Designing a minibinder for an IPT/TIG domain

A protein edge that mixes greasy side chains with charged ones poses a double problem: a partner must cover the nonpolar patches without stranding a charge or a hydrogen-bonding group. Here the target is an IPT/TIG domain-containing protein from an Acidobacteriota bacterium, and the binder is a 72-residue miniprotein. Nothing below comes from a binding experiment; every structure and outcome is computed.

The target sequence: MPWLILKPTEGPVGTDVLARGTGFRPNVSLRLQFEDQRLKSITTDNRGSFVLRFEVPVMPYGERDVIAISQTAHMEARATFKIQPRITQVEPVEASPGDTITIRGNGFGSEEPIEVRVNGQTIDGDLDARTHPDGTFVITLKATENLFPPTPVVVTVIGKTTGASAQSERKIEVKPSS

The starting binder: SISRANLEALLDAIETGEYSQVEFESEEDAKEALKGLKELEKERGVDFGLEIDKKKPNTIKWDPDEKIKLAN

A model of the two together, with the target as the first chain:
Amino acid sequence: MPWLILKPTEGPVGTDVLARGTGFRPNVSLRLQFEDQRLKSITTDNRGSFVLRFEVPVMPYGERDVIAISQTAHMEARATFKIQPRITQVEPVEASPGDTITIRGNGFGSEEPIEVRVNGQTIDGDLDARTHPDGTFVITLKATENLFPPTPVVVTVIGKTTGASAQSERKIEVKPSS
Amino acid sequence: SISRANLEALLDAIETGEYSQVEFESEEDAKEALKGLKELEKERGVDFGLEIDKKKPNTIKWDPDEKIKLAN
Repeated sequence: MPWLILKPTEGPVGTDVLARGTGFRPNVSLRLQFEDQRLKSITTDNRGSFVLRFEVPVMPYGERDVIAISQTAHMEARATFKIQPRITQVEPVEASPGDTITIRGNGFGSEEPIEVRVNGQTIDGDLDARTHPDGTFVITLKATENLFPPTPVVVTVIGKTTGASAQSERKIEVKPSS
Repeated sequence: SISRANLEALLDAIETGEYSQVEFESEEDAKEALKGLKELEKERGVDFGLEIDKKKPNTIKWDPDEKIKLAN
């Protein structure tokens, strides 16, 4: 009975994961995959064990299967990794009124509408912003003084279908006119 | 069934303090593995608080930060 164990078991896209397993046949080739996406092949040692590292691929929000599989031995082991959402870029973080701010993220639901909040206030509840099939998004905002107070604030993005939520890791400052 | 060598490797991984859960193909497999792990824990004089996850009955969970070990 093979098993697969992960460290960590949750995180955003790009998380470095240590995968360890045993209970396979000795000296056989295994495929490690994340859902249906092949990540790596590895050969088990003389005890039927392996250790490797991988980076979490671009995948939508939620619980995903990590699978170590030997087709020839008809053996597999599964572990669950929970994709967390993340805002990966806010540019610029210092803006003047009227500037365009670009926000990028990943780990949200597939093709889902998103809501954006600045300092706790929802921006135009009808942004018509939607993630891509792989759970990524790119949106733009205008740096208006009505929306951005004269203090640095965070931006929050929320997937309306999944409830996936992330805050910007840096605060955005819109310097007042004058 | 799961061999003693396999269970020893799993308990060795648990003892590193780096992991928090392991999944099996079925609830029956997880229960068998848990029973074997508890027997090995008694032999080693340790207790990691291993439990079946009620939300995922094919999964054994523990908290690596609450290492509860019984000294022999």

The binder initially meets the target's N-terminal stretch, Met1 to Thr9, along with its Arg20, Ala79 and Thr80. Each candidate makes several replacements in the binder and is compared with the parent sequence, the best design up to that point.

1. In what direction, if any, would Leu10 to Ala, Glu18 to Ile and Lys56 to Ala move predicted binding? Sharply downward. In the parent sequence, Leu10 reaches from the first helix to the target's Trp3, Glu18 lies against the target's Lys7, and Lys56 only grazes the site. The candidate has no reliable pose, so its contacts are unknown, but Ala probably covers the indole ring poorly, and Ile offers a lysine no opposite charge.

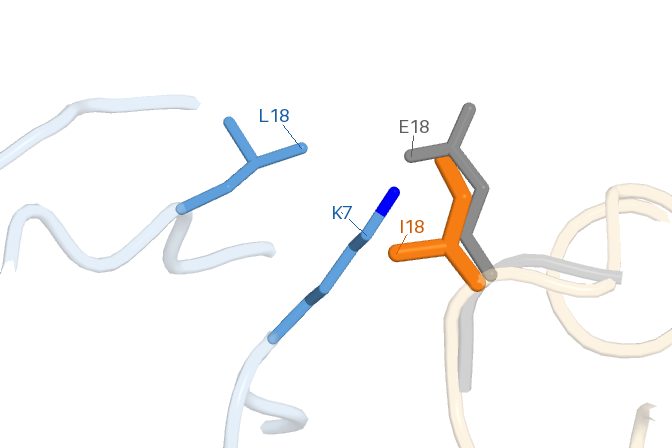
Glu18 to Ile near the target's Lys7 and Leu18, overlaid on the parent's pose, with the old side chain gray, the new one orange and target residues blue. The close-ups each come from a single predicted structure, whose polar contacts are dashed; only those that persist from model to model count as bonds in the text.

2. Would you keep or drop the candidate with Asn6 to Leu, Leu10 to Ile and Tyr19 to Gln? Drop it; predicted binding suffers badly. Asn6 hydrogen-bonds to the target's Trp3 and Met1 backbone, which a leucine side chain cannot do. Tyr19 lies along the target's Ile5, Leu6 and Lys7 and hydrogen-bonds to its Arg20. No convincing complex emerges, and any of the replacements could be responsible.

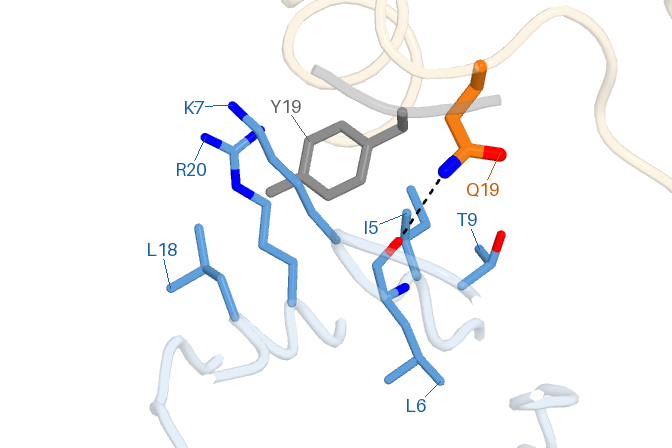
Tyr19 to Gln, with the target's Ile5, Leu6, Lys7 and Arg20.

3. Do Val22 to Trp, Glu23 to Lys and Lys56 to Ser make this binder stickier? No, it is predicted to be far less sticky, with no settled docking position. In the binder's first strand, Glu23 rests on the target's Ala79 and Thr80 and hydrogen-bonds to the backbone and side chain of that threonine. Lys swaps an acceptor for a donor, while Trp may crowd the spot where Val22 skims the target's Trp3, Leu4 and Ile5.

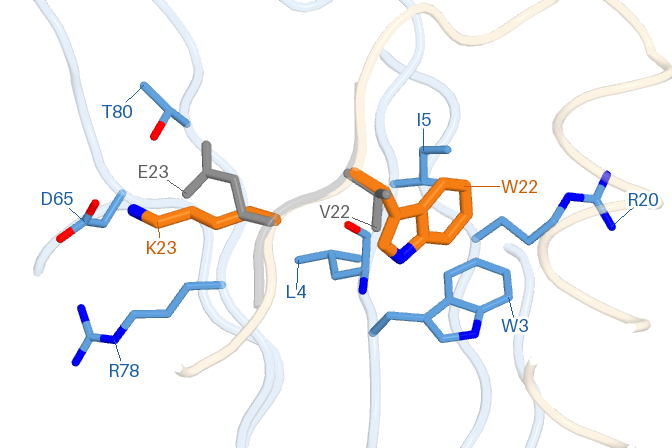
Val22 to Trp and Glu23 to Lys, overlaid on the parent's pose, near the target's Trp3, Ile5 and Thr80.

4. Would Leu10 to Pro, Glu23 to Ala and Asp29 to Lys count as affinity maturation? No, predicted affinity erodes steeply, and the pose becomes uncertain. Proline tends to disrupt helices, and here it replaces a partner of the target's Trp3. Ala lacks the carboxylate that Glu23 offers the target's Thr80. Lys reverses the charge where the second helix meets the target's Met1.

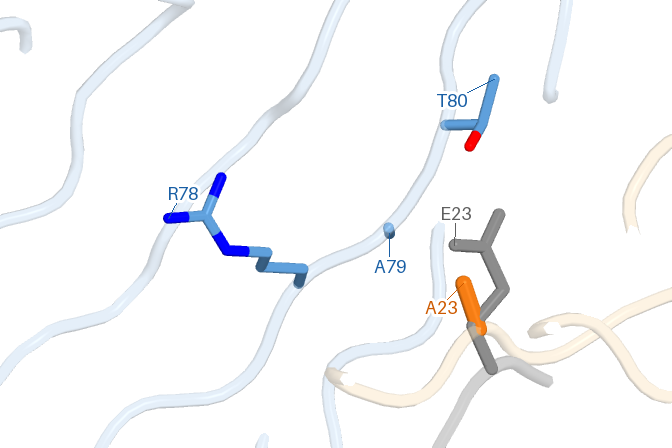
Glu23 to Ala beside the target's Arg78, Ala79 and Thr80.

5. Do Ile2 to Leu, Tyr19 to Trp and Glu23 to Pro improve binding? No, they make predicted binding much worse, leaving no dependable model of the complex. The change at Ile2, which touches the target's Met1, is conservative, and Trp stays aromatic, though it is bulkier. Proline is a plausible culprit, since it constrains the strand and cannot reproduce the hydrogen bonds to the target's Thr80.

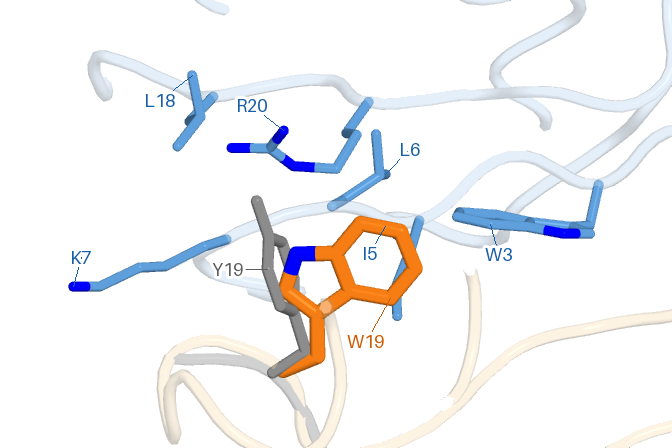
Tyr19 to Trp, overlaid on the parent's pose, with the target's Ile5, Lys7 and Arg20.

6. Would a candidate with Glu23 to Trp, Asp29 to Tyr and Glu32 to Trp outcompete the parent sequence? No, it is predicted to lose heavily. Asp29 touches the target's Met1 and Glu32 brushes it, so rings there might seem useful. Yet the candidate cannot be placed with confidence, perhaps because they crowd that residue or because the carboxylate facing the target's Thr80 is gone again.

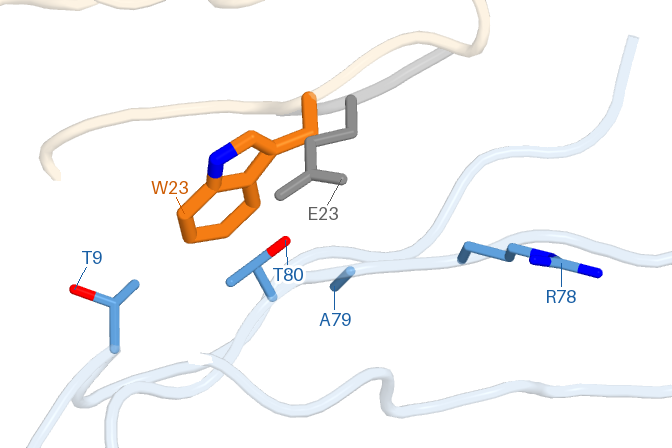
Glu23 to Trp near the target's Arg78, Ala79 and Thr80.

7. Which way would Asn6 to Ile, Glu18 to Gln and Tyr19 to Leu move predicted binding? Downward, and no clear pose remains. Gln keeps the shape of Glu18 but drops its charge beside the target's Lys7. Ile and Leu cannot make the side-chain hydrogen bonds that Asn6 and Tyr19 make to the target, so lost polar pairing may contribute.

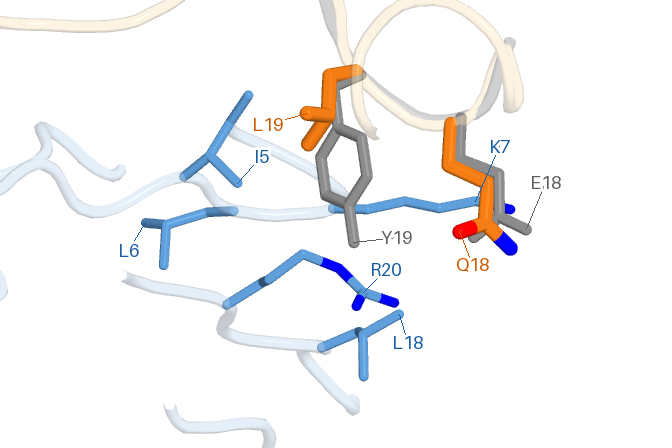
Tyr19 to Leu and Glu18 to Gln, overlaid on the parent's pose, with the target's Ile5, Lys7 and Arg20.

8. Would you keep or drop the candidate with Ser1 to Val and Tyr19 to Leu? Drop it; predicted binding falls a long way, and the docking is unresolved. Ser1 hardly reaches the target's Met1, so suspicion falls on position 19. Leu may fit poorly along the target's Ile5 to Lys7 in this parent sequence, though it is not tested alone.

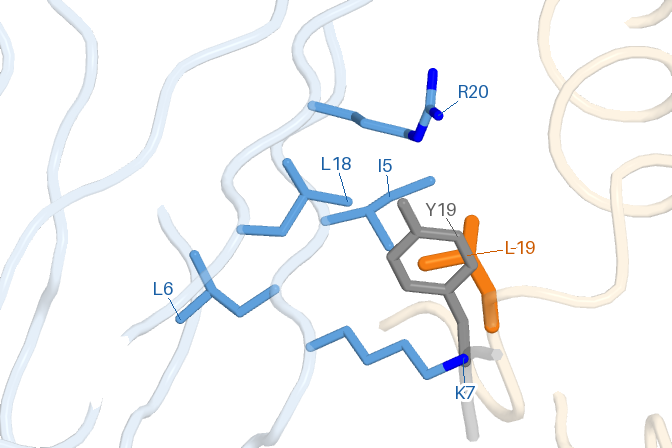
Tyr19 to Leu beside the target's Ile5, Leu6, Lys7 and Arg20.

9. Do Ala9 to Arg and Phe24 to Ala make the binder stickier? Yes, it is predicted to be much stickier. Ala9 scarcely reaches the target, whereas Arg9 lies against the target's Thr22 and Arg47 and hydrogen-bonds to the latter's backbone, despite the nearby like charge. Phe24 touches the target's Met1, but Ala24 meets its Trp3. The binder's Ala33 also gains contact with that tryptophan, and Leu10 with the target's Ile5, suggesting that removing the ring allows a closer fit. Both replacements enter the parent sequence and share the credit.

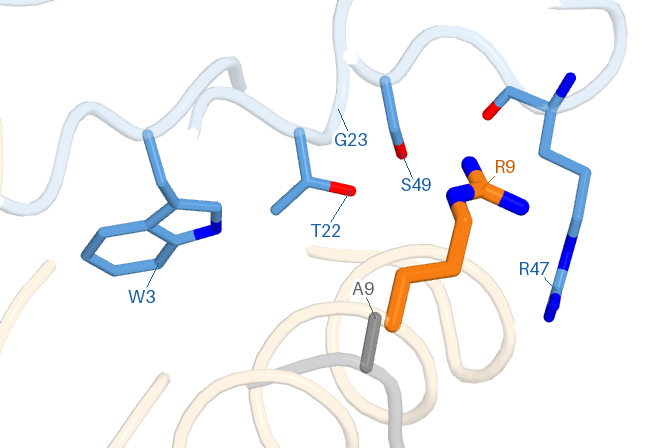
Ala9 to Arg, with the target's Trp3, Thr22 and Arg47.

10. Would Ser20 to Asp, Gln21 to Arg and Asp29 to Val mature affinity? Yes, predicted affinity rises. Ser20 only grazes the target's Thr9, while Asp20 forms a salt bridge with its Lys7. The binder's Glu18 switches its own bridge from that lysine to the target's Arg20, so each basic residue has an acidic partner, a plausible source of the gain. Arg21 and Val29 keep the existing contacts with the target's Thr9 and Met1, respectively. All three replacements are carried forward.

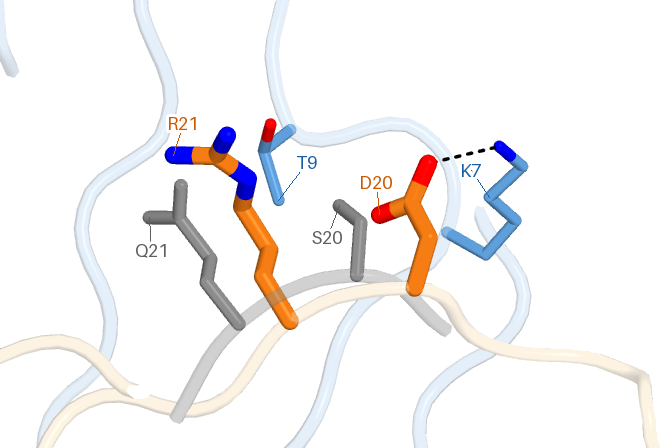
Gln21 to Arg and Ser20 to Asp beside the target's Lys7 and Thr9.

11. Do Arg9 to Thr, Leu10 to Ala and Ala24 to Lys improve binding? No, predicted binding is far worse, with no credible pose. Thr probably lacks the reach of Arg9 toward the target's Arg47. The other replacements disturb the surroundings of the target's Trp3, shortening one nonpolar partner and making another long and charged.

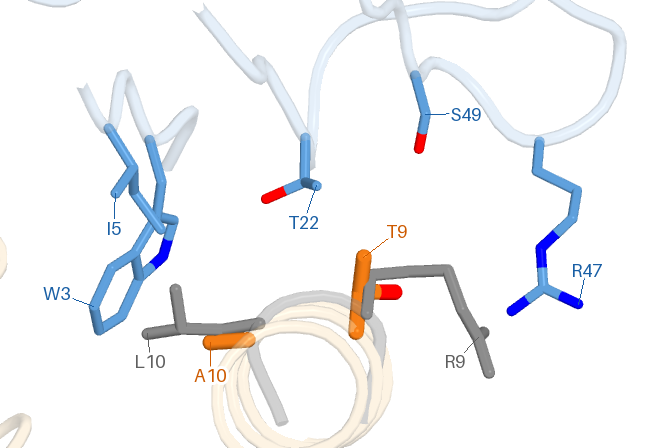
Arg9 to Thr and Leu10 to Ala, with the target's Trp3, Thr22 and Arg47.

12. Would a candidate with Asn6 to Met, Glu18 to Tyr and Tyr19 to Glu outcompete the parent sequence? No, it is expected to lose by a wide margin, and its placement is unclear. Swapping the loop residues preserves composition, but removes the acid from its bridge with the target's Arg20 and puts a charge where Tyr19 covers the target's Ile5. Met also gives up the hydrogen-bonding amide of Asn6.

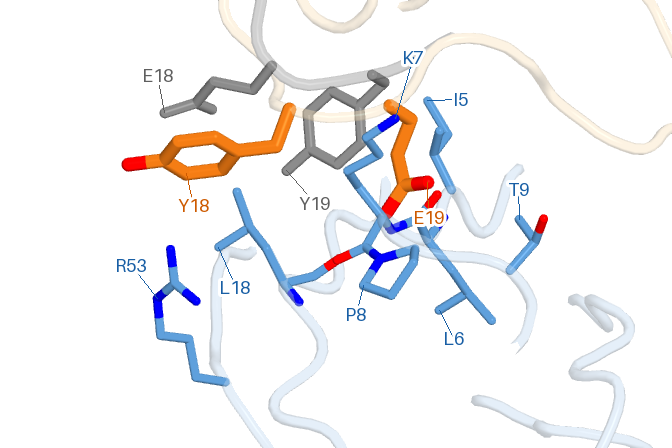
Tyr19 to Glu and Glu18 to Tyr, overlaid on the parent's pose, near the target's Ile5, Lys7 and Leu18.

13. Where would Arg9 to Tyr, Val22 to Thr and Ala24 to Val take predicted binding? Far downward, without a trustworthy pose. Tyr removes the like charge beside the target's Arg47, but any benefit is outweighed. Val22 now sits against the target's Trp3 and Ile5, where a hydroxyl may be unwelcome, and Val at position 24 may be too bulky beside the same tryptophan.

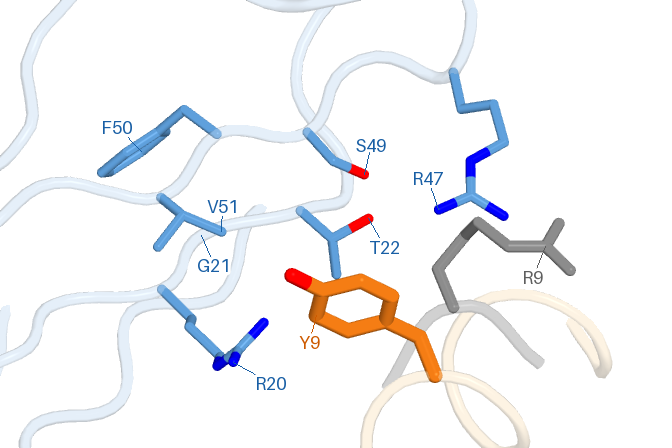
Arg9 to Tyr near the target's Arg20, Thr22 and Arg47.

14. Would you keep or drop the candidate with Leu11 to Met, Ala13 to Val and Tyr19 to Val? Keep it; predicted binding improves, and all three enter the parent sequence. Val13 packs against the target's Arg20 and Thr22, which Ala13 only skims. Val19 retains contact with the target's Ile5 but gives up the tyrosine's wider coverage and hydrogen bond, so those are dispensable here. The binder's Thr16 gains contact with the target's Arg20, and Asn6 settles against its Met1. Closer helix packing may compensate for the lost ring, while position 11 has no lasting target contact before or after.

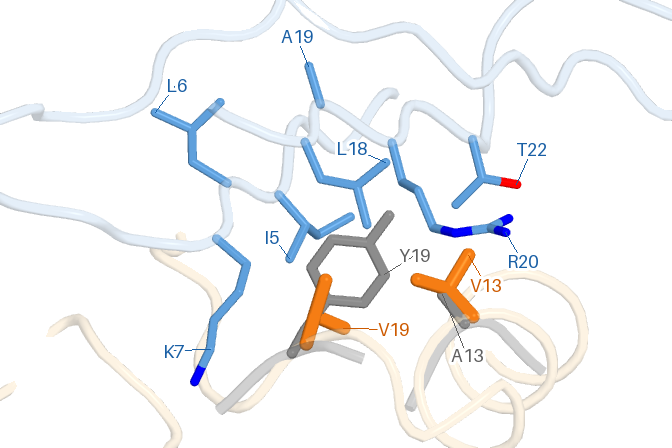
Tyr19 to Val and Ala13 to Val, with the target's Ile5, Arg20 and Thr22.

15. Do Leu10 to Ser and Val22 to Leu make the binder stickier? No, it is predicted to be much less sticky, and no firm pose is found. Both original residues contact the target's Trp3. Ser is small and polar, while Leu is longer than Val and branches differently, so this patch may demand shape as well as greasiness.

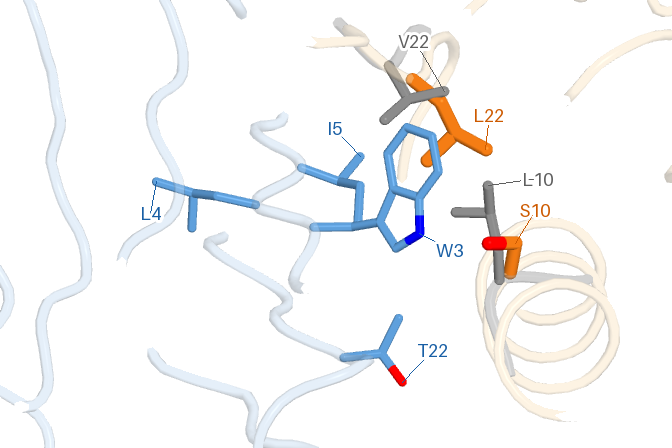
Val22 to Leu and Leu10 to Ser, overlaid on the parent's pose, beside the target's Trp3 and Ile5.

16. Would Glu18 to Phe and Ala24 to Phe be affinity-maturing? No, predicted affinity drops severely, and the complex is poorly defined. Phe18 could in principle cover the target's Leu18, as the glutamate does, but cannot form its salt bridge to the target's Arg20. Restoring Phe24 may also obstruct the close approach to the target's Trp3.

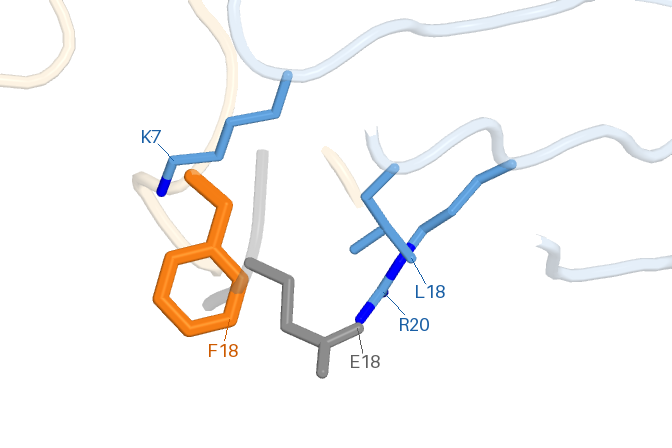
Glu18 to Phe near the target's Lys7, Leu18 and Arg20.

17. Do Asn6 to Ala, Leu10 to Ile and Val13 to Ala improve binding? No, they greatly weaken predicted binding and leave the pose in doubt. All lie along the first helix. Ala6 cannot make the amide's hydrogen bonds to the target's Met1 and Trp3, Ile10 reshapes the contact with that tryptophan, and Ala13 probably loosens packing on the target's Arg20 and Thr22.

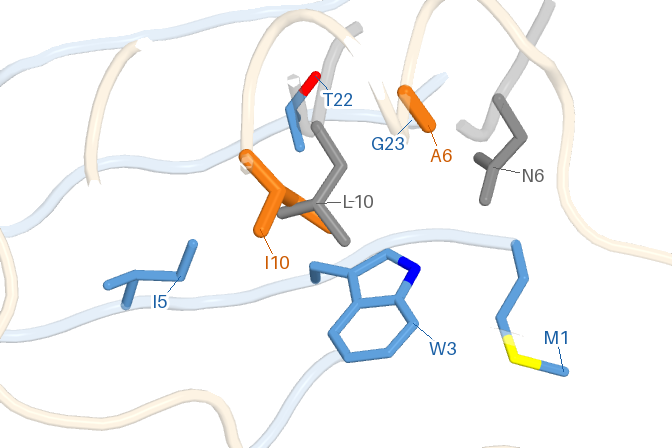
Leu10 to Ile and Asn6 to Ala, with the target's Met1, Trp3 and Ile5.

18. Would a candidate with Asp12 to His and Glu23 to Ser outcompete the parent sequence? No, it is predicted to fall far behind, with no assured pose. Asp12 forms a salt bridge with the target's Arg47, perhaps offsetting the nearby charge of the binder's Arg9, and His cannot supply that negative charge. Ser can hydrogen-bond, but is probably too short to reach the target's Thr80 as Glu23 does.

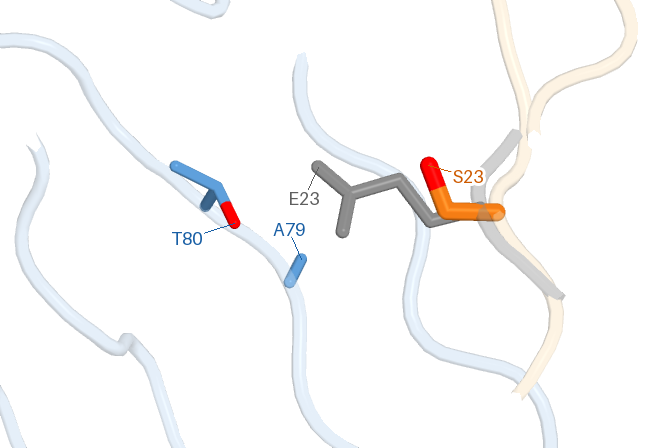
Glu23 to Ser, overlaid on the parent's pose, beside the target's Ala79 and Thr80.

The best design overall is candidate 14, which also carries the replacements from candidates 9 and 10. It has a confidently modelled interface and is predicted to bind far better than the starting binder.

Its sequence: SISRANLERLMDVIETGEVDRVEAESEEVAKEALKGLKELEKERGVDFGLEIDKKKPNTIKWDPDEKIKLAN

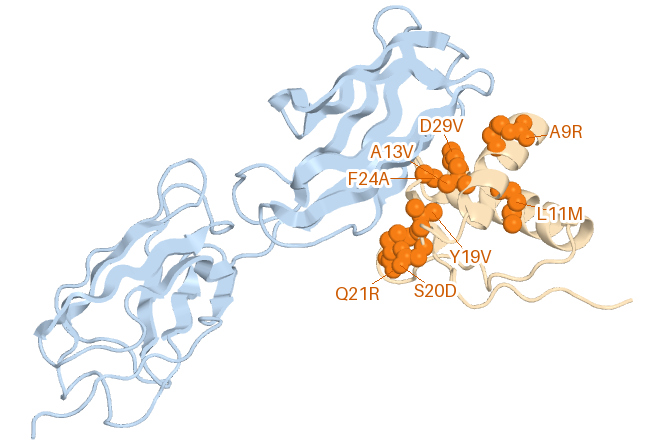
The final complex, with the target pale blue, the binder pale orange and side chains that differ from the start as orange spheres.

What does this target want? Since replacements always come in groups, preferences at single positions remain inferences. Around the target's Trp3 and Ile5, the predictions favor closely fitted nonpolar side chains: the binder's Leu10, Val22 and small Ala24. Val19 also serves against the target's Ile5, although the contacts do not explain why candidates with Leu there fare worse. Ile2 and Val29 cover the target's Met1, while Val13 and Arg9 extend helix packing to its Arg20, Thr22 and Arg47.

Around that center, the predictions favor specific polar partners. The binder's Asn6 hydrogen-bonds to the target's Met1 and Trp3, and Glu23 to its Thr80. Acids at binder positions 12, 18 and 20 pair with the target's Arg47, Arg20 and Lys7, respectively. The predictions argue against adding bulk at positions 22 and 24, introducing proline into the helix or strand, and replacing Asn6, Leu10, Glu18 or Glu23, since every candidate that alters one of those four is predicted to bind worse.